The target, topoisomerase II from Gammaproteobacteria (possibly a single domain): MQELIIDVALPAERYLAWYRGSAQRVLMHSRDGRRVSLPAHHLRPFLSHDGVYGSFVMRFTDDGKLLSLERLDG

The starting nanobody: QVQLVESGGGSVQAGGSLRLSCVASGDTFSVKSYGWFRQAPGKEREGVAALDVSGGSTYYADSVKGRFTVSLDNAKNTVYLQMNSLKPEDTALYYCAATKREIYLVGQASSYAYWGQGTQVTVSA

Backbone model:
């Protein structure tokens, strides 16, 4: 099992562009420097009026299948 | 199952260009991502470029960004890697790879299940 942390700061107007189909994936770096491509729909449960903000733990199988995406407390 | 056959490798002087092709056959409708990887003698295999089939998003290693372009011709089931401004450090065996799974970690070879045999690219000073 692999685990990494991403820090997300996406204002609502940028997320709405994804929701309307203008962008399908968010490109970012994890805290340990790995490049992450995350389909935008995974962030939908965390959307607020201000957008998506927070730190998240992503967990994967050893061959890269996504197992979970959870908000870090704090 | 997915079969991949690379072609287009060869020798070129620094500053030159090459275009690699990768013809996919078999269950290509199920493929979600194609990737290009390379391995130089004595080094670990590294991700060079990748393409997400459904959205057309592309990803590049920092060492090749701005010089290499990955593309897909769906009608021909062929993935291309256009390599411009080649440098001696680009010398490697280049592999085409495919997966039927969603990719979350860019450039991770373990995420790809299907591999070609590779095509050699040699760039002389």
């Amino acid at each position: 099992m692999q685990e990494l942390i991403i820090d997300v700061a996406l204002p609502a107007e940028r997320y709405l562009a994804w929701y309307r189909g203008s962008a399908q994936r968010v490109l970012m770096h994890s805290r340990d420097g790995r490049r992450v491509s995350l389909p935008a729909h995974h962030l939908r449960p965390f959307l607020s009026h201000d957008g998506v903000y927070g730190s998240f733990v992503m967990r994967f199988t050893d061959d890269g299948k996504l197992l979970s995406l959870e908000r870090l407390d704090g | 199952q997915v079969q991949l056959v690379e072609s287009g490798g060869g020798s070129v002087q620094a500053g030159g260009s090459l275009r690699l092709s990768c013809v996919a056959s078999g269950d290509t409708f199920s493929v979600k991502s194609y990737g290009w990887f390379r391995q130089a003698p004595g080094k670990e295999r590294e991700g060079v470029a990748a393409l997400d089939v459904s959205g057309g998003s592309t990803y590049y290693a920092d060492s090749v960004k701005g010089r290499f372009t990955v593309s897909l011709d769906n009608a021909k089931n062929t993935v291309y890697l256009q390599m411009n401004s080649l440098k001696p450090e680009d010398t490697a065996l280049y592999y085409c790879a495919a997966t039927k799974r969603e990719i979350y970690l860019v450039g991770q070879a373990s995420s790809y299940a299907y591999w070609g045999q590779g095509t050699q690219v040699t760039v002389s000073a």

The site spans the target's strands, nearby loops and helical H42. It offers arginines R25 and R35, acidic D62 and D63, and a hydrophobic patch around L38, F60 and L66. The nanobody's CDR3 loop pairs backbone to backbone with target R35 and S37, with CDR2 alongside. Numbering is sequential along each chain rather than by antibody convention, and all mutations are in the nanobody. Every structure and binding effect here is a model's prediction, not a measurement.

Problem: What does Y59->S + R101->K + I103->L + S111->N do across CDR2 and CDR3?

Solution: Predicted affinity falls sharply, and the mutant cannot be placed reliably. Y59 lay against target L27 and hydrogen-bonded to R25 and S37, while R101 formed a salt bridge with target D63. Serine may be too short to replace the tyrosine, but any of the four mutations could be responsible.

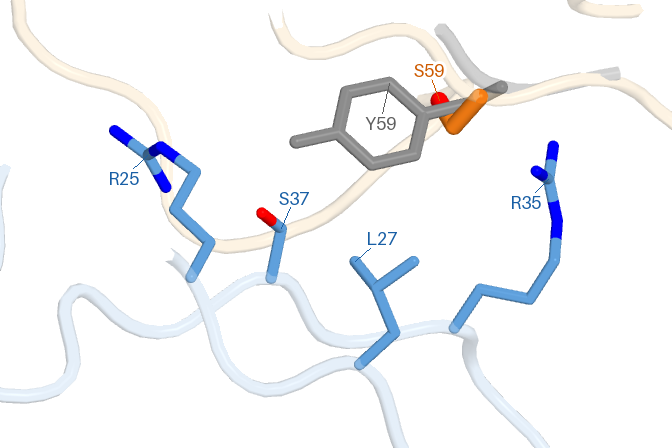
Y59->S, with the old side chain gray, the new one orange, and target R25, L27, R35 and S37 blue. These views use one predicted model apiece and draw its polar contacts as dashes; the description keeps to bonds found in a majority of the models.

Problem: How does Y104->W in CDR3 fare?

Solution: It is a far poorer predicted binder, with no dependable pose. Y104 nestled against target L38, P39, F60 and L66 and hydrogen-bonded to H42. Tryptophan lacks the hydroxyl and is probably too bulky for that space.

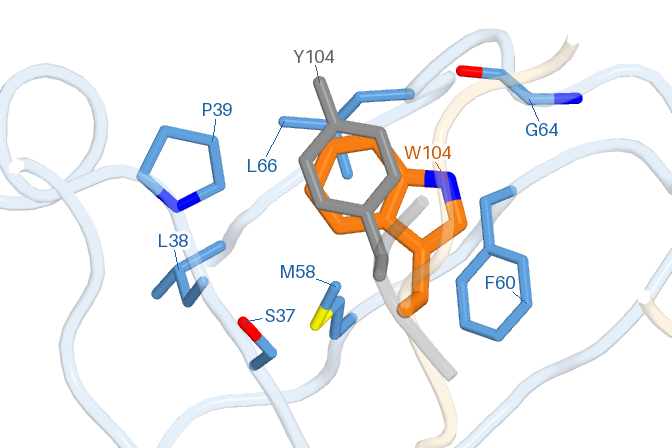
Y104->W beside target L38, P39, F60 and L66.

Problem: What about G55->N + Y59->W + E102->I + Y104->K, in CDR2 and CDR3?

Solution: Predicted affinity is much lower and the binding mode uncertain. Isoleucine cannot keep E102's salt bridge to target R25, and lysine puts a charge where Y104 met the hydrophobic patch. Both are plausible causes, though neither is isolated.

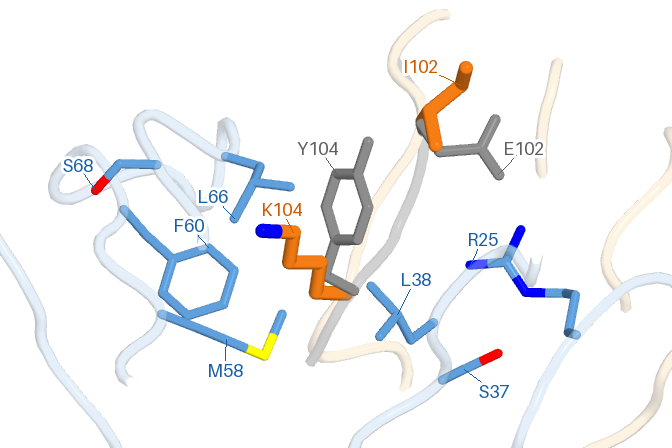
Y104->K and E102->I overlaid on the earlier pose, near target R25, L38, F60 and L66.

Problem: What happens with S54->G in CDR2?

Solution: The mutation is predicted to be neutral and is not kept. Neither residue makes a lasting contact with the target, so there seems little to gain or lose.

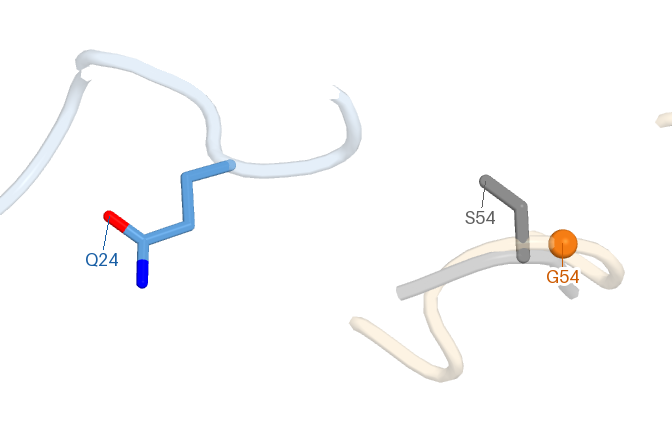
S54->G with target Q24.

Problem: What does I103->R do in CDR3?

Solution: It is predicted to be strongly deleterious, and no convincing complex emerges. I103 hydrogen-bonded to target R25 through its backbone, which arginine could also do. Bulk or positive charge so near R25 may be the obstacle.

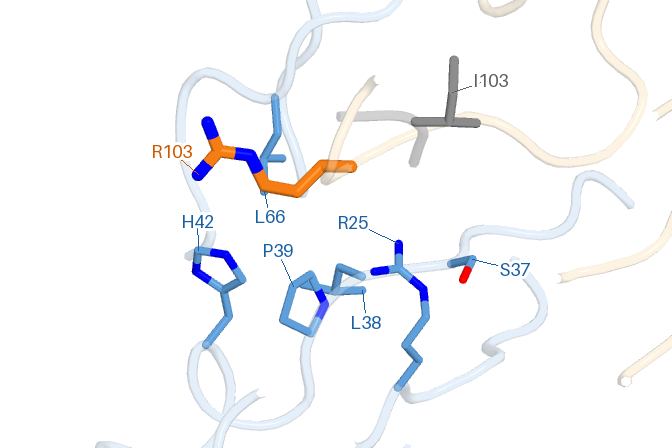
I103->R among target R25, L38, P39 and H42.

Problem: How does D52->G + G55->N + Y59->H + Y104->S, mostly in CDR2, compare?

Solution: Predicted affinity falls steeply, leaving no trustworthy pose. Glycine cannot form D52's salt bridge with target R25, and serine lacks the ring that Y104 laid on the hydrophobic patch. The individual effects cannot be separated.

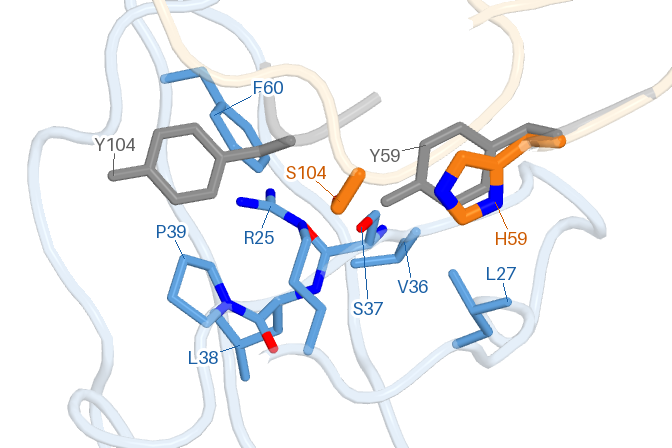
Y104->S and Y59->H overlaid on the earlier pose, near target R25, L27, S37 and F60.

Problem: What comes of E102->R + L105->F + V106->W + Q108->R, all in CDR3?

Solution: This is a much poorer predicted binder, without a clear placement. E102's attraction to target R25 likely becomes repulsion. Larger rings may also crowd the spots where L105 met target F60 and V106 met target R35.

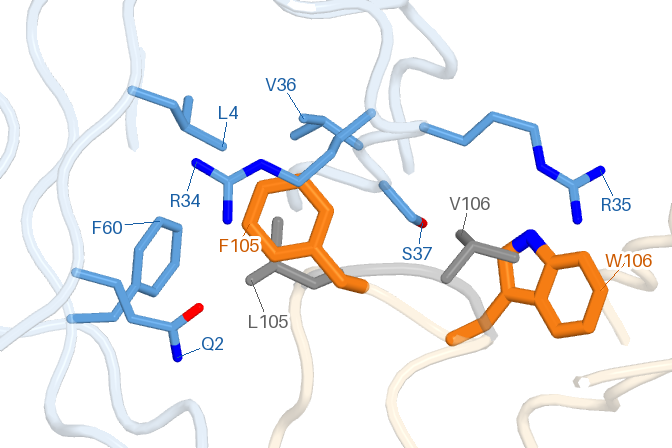
L105->F and V106->W overlaid on the earlier pose, near target R34, R35, V36 and F60.

Problem: And I103->T + L105->K + V106->R + S111->K, in the same loop?

Solution: Predicted affinity is far lower, and the pose is unresolved. Hydrophobic L105 and V106 become positively charged beside target F60 and R35. That looks like a poor chemical match, though the other mutations may contribute.

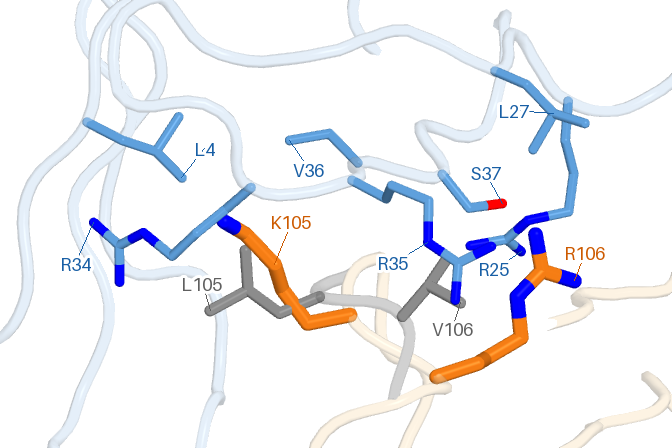
L105->K and V106->R overlaid on the earlier pose, near target L27, R34, R35 and V36.

Problem: What does Y59->H in CDR2 do alone?

Solution: Predicted affinity rises, so this mutant replaces the starting nanobody as the best design so far. The smaller ring still rests on target L27 but gives up tyrosine's hydrogen bonds to R25 and S37. Those bonds appear dispensable, although the contacts do not explain the gain.

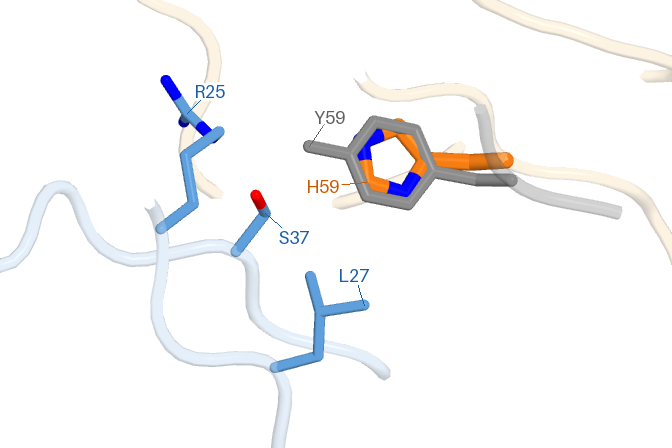
Y59->H beside target R25, L27 and S37.

Problem: With H59 in place, what is the effect of E102->G in CDR3?

Solution: It is predicted to be beneficial and is carried forward. A backbone hydrogen bond to target R25 replaces the salt bridge, and the nanobody repositions. D52 gains a hydrogen bond to target S37, and H59 leans on and hydrogen-bonds to target R35. R101 loses its salt bridge to target D63, while Y60 and I103 lose backbone hydrogen bonds to target R35 and R25, respectively. Glycine's small size and flexibility may let the loop settle more favorably.

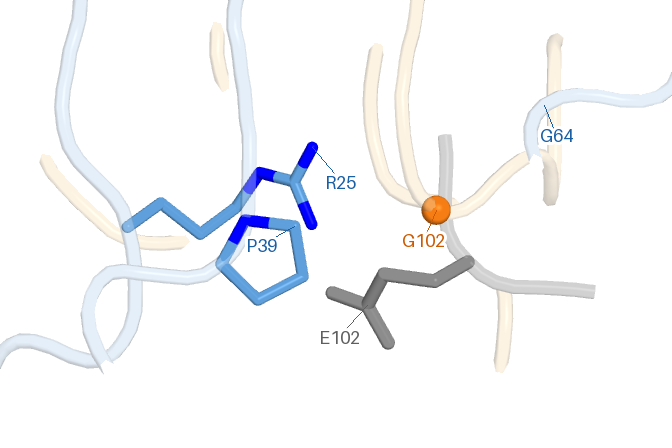
E102->G near target R25, P39 and G64.

Problem: How does K32->Y + G102->R + L105->F + V106->W, spanning CDR1 and CDR3, turn out?

Solution: Predicted affinity falls a long way, with no reliable pose. Arginine brings like charge toward target R25. L105 sat against target R34, V36 and F60, and V106 against target R35, where bigger side chains may not fit. No single mutation can be blamed.

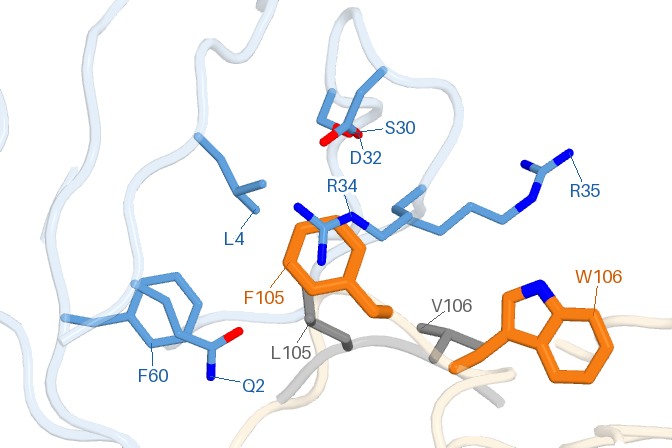
L105->F and V106->W overlaid on the earlier pose, near target Q2, R34, R35 and F60.

Problem: What follows from S110->V in CDR3?

Solution: Predicted affinity is about unchanged, and the best design so far keeps its serine. S110 had no persistent contact, and valine only grazes target Q2. Hydrogen bonds from D52 to target S37 and from H59 to target R35 disappear at no evident net cost.

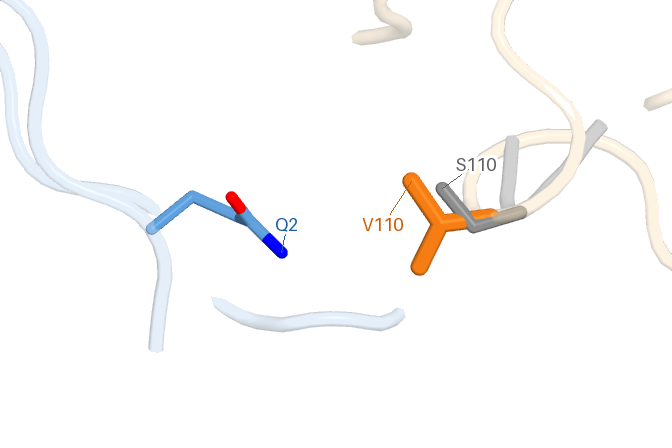
S110->V near target Q2.

Problem: What about G102->K in CDR3?

Solution: The mutation is predicted to be highly deleterious. Position 102 loses its backbone hydrogen bond to target R25 and finds no stable replacement. The nanobody moves, with H59 leaving target R35 for R25 and S37. Lysine plausibly both restricts the loop and repels R25.

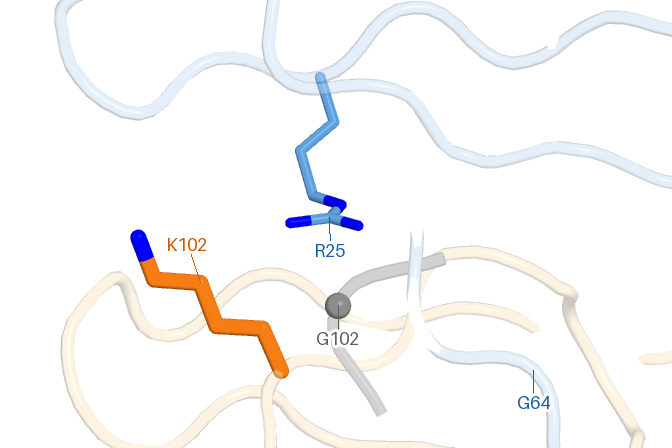
G102->K with target R25 and G64.

Problem: What does K32->D + H59->W + Q108->D + S110->V do across all three CDRs?

Solution: This mutant is a better predicted binder and becomes the best design so far. Where K32 only brushed target R25, D32 forms a salt bridge. W59 lies against target R35 without histidine's hydrogen bond, and a broad aromatic ring generally suits arginine. V110 now rests on target D62, while D108, like Q108, scarcely reaches target R34. Elsewhere, K100 replaces R101 against target D63. The charge reversal at 32 is an appealing explanation, but credit belongs to the set.

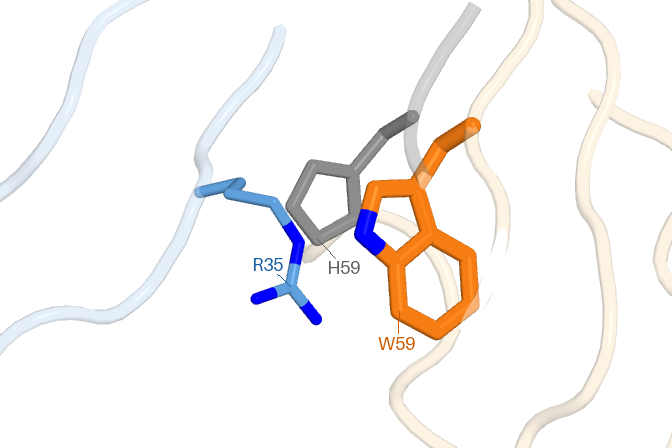
H59->W beside target R35.

Problem: On that background, how does V106->Q in CDR3 fare?

Solution: Predicted affinity is much lower. The backbone hydrogen bonds to target R35 survive, but valine's packing against that residue is gone. Backbone pairing alone seems insufficient here.

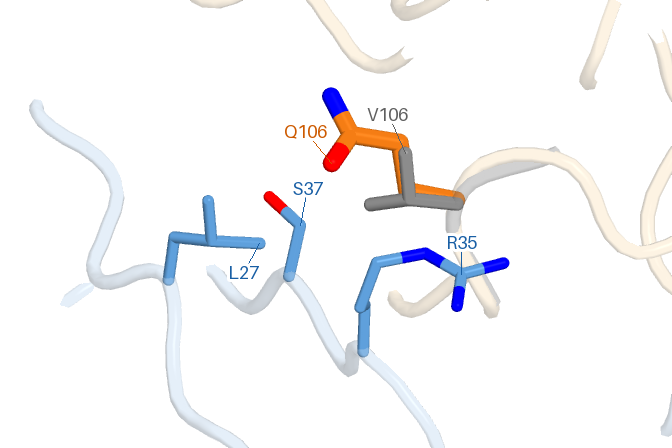
V106->Q near target L27, R35 and S37.

Problem: What does V106->L do at the same position?

Solution: Predicted affinity falls, though less than with glutamine. Leucine keeps the backbone bonds but settles against target L27 instead of R35. Meanwhile, K100 leaves target D63 and D52 regains its hydrogen bond to target S37. Hydrophobicity may help, but valine's compact, strand-favoring shape apparently fits better.

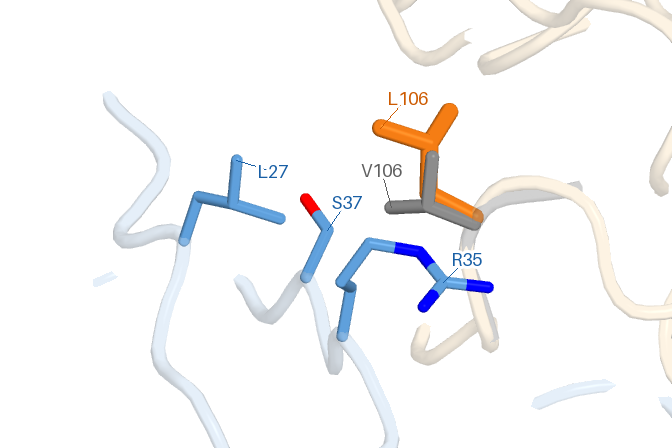
V106->L near target L27, R35 and S37.

The best design overall carries K32->D + Y59->W + E102->G + Q108->D + S110->V and is a far better predicted binder than the start, with a confidently modelled interface.

Its sequence: QVQLVESGGGSVQAGGSLRLSCVASGDTFSVDSYGWFRQAPGKEREGVAALDVSGGSTWYADSVKGRFTVSLDNAKNTVYLQMNSLKPEDTALYYCAATKRGIYLVGDAVSYAYWGQGTQVTVSA

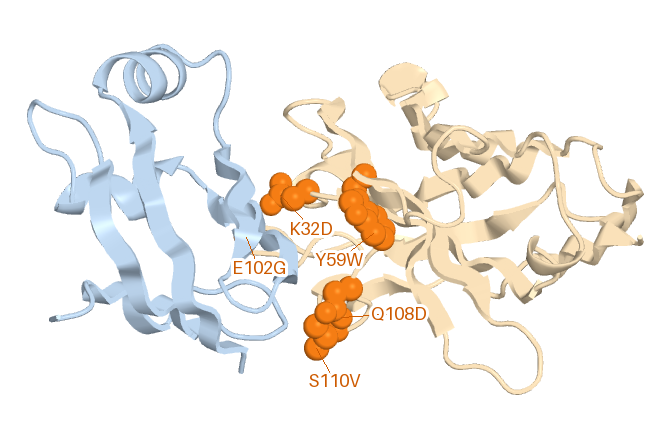
The final complex, with the target pale blue, the nanobody pale orange, and side chains that differ from the start as orange spheres.

For this target, the predictions favor an interface built on nanobody residues 103 to 106. Y104 and V106 pair their backbones with target S37 and R35. In the final model, I103 covers the patch of target L38, F60 and L66 that Y104 originally occupied, Y104 lies against target R25 and S37, and L105 meets target V36 and F60. The preferred pattern is aliphatic side chains at 103 and 105, tyrosine at 104 and valine at 106, although 105 is never varied alone.

Around that core, the predictions favor complementing the target's arginines: aspartates at 32 and 52 for R25, glycine at 102 offering its backbone to the same residue, and an aromatic ring at 59 against R35. K100 and V110 add contacts with target D63 and D62 at the edge. The things to avoid are long, positively charged side chains at 102 and 103, a larger ring at 104, and longer or polar replacements for valine at 106.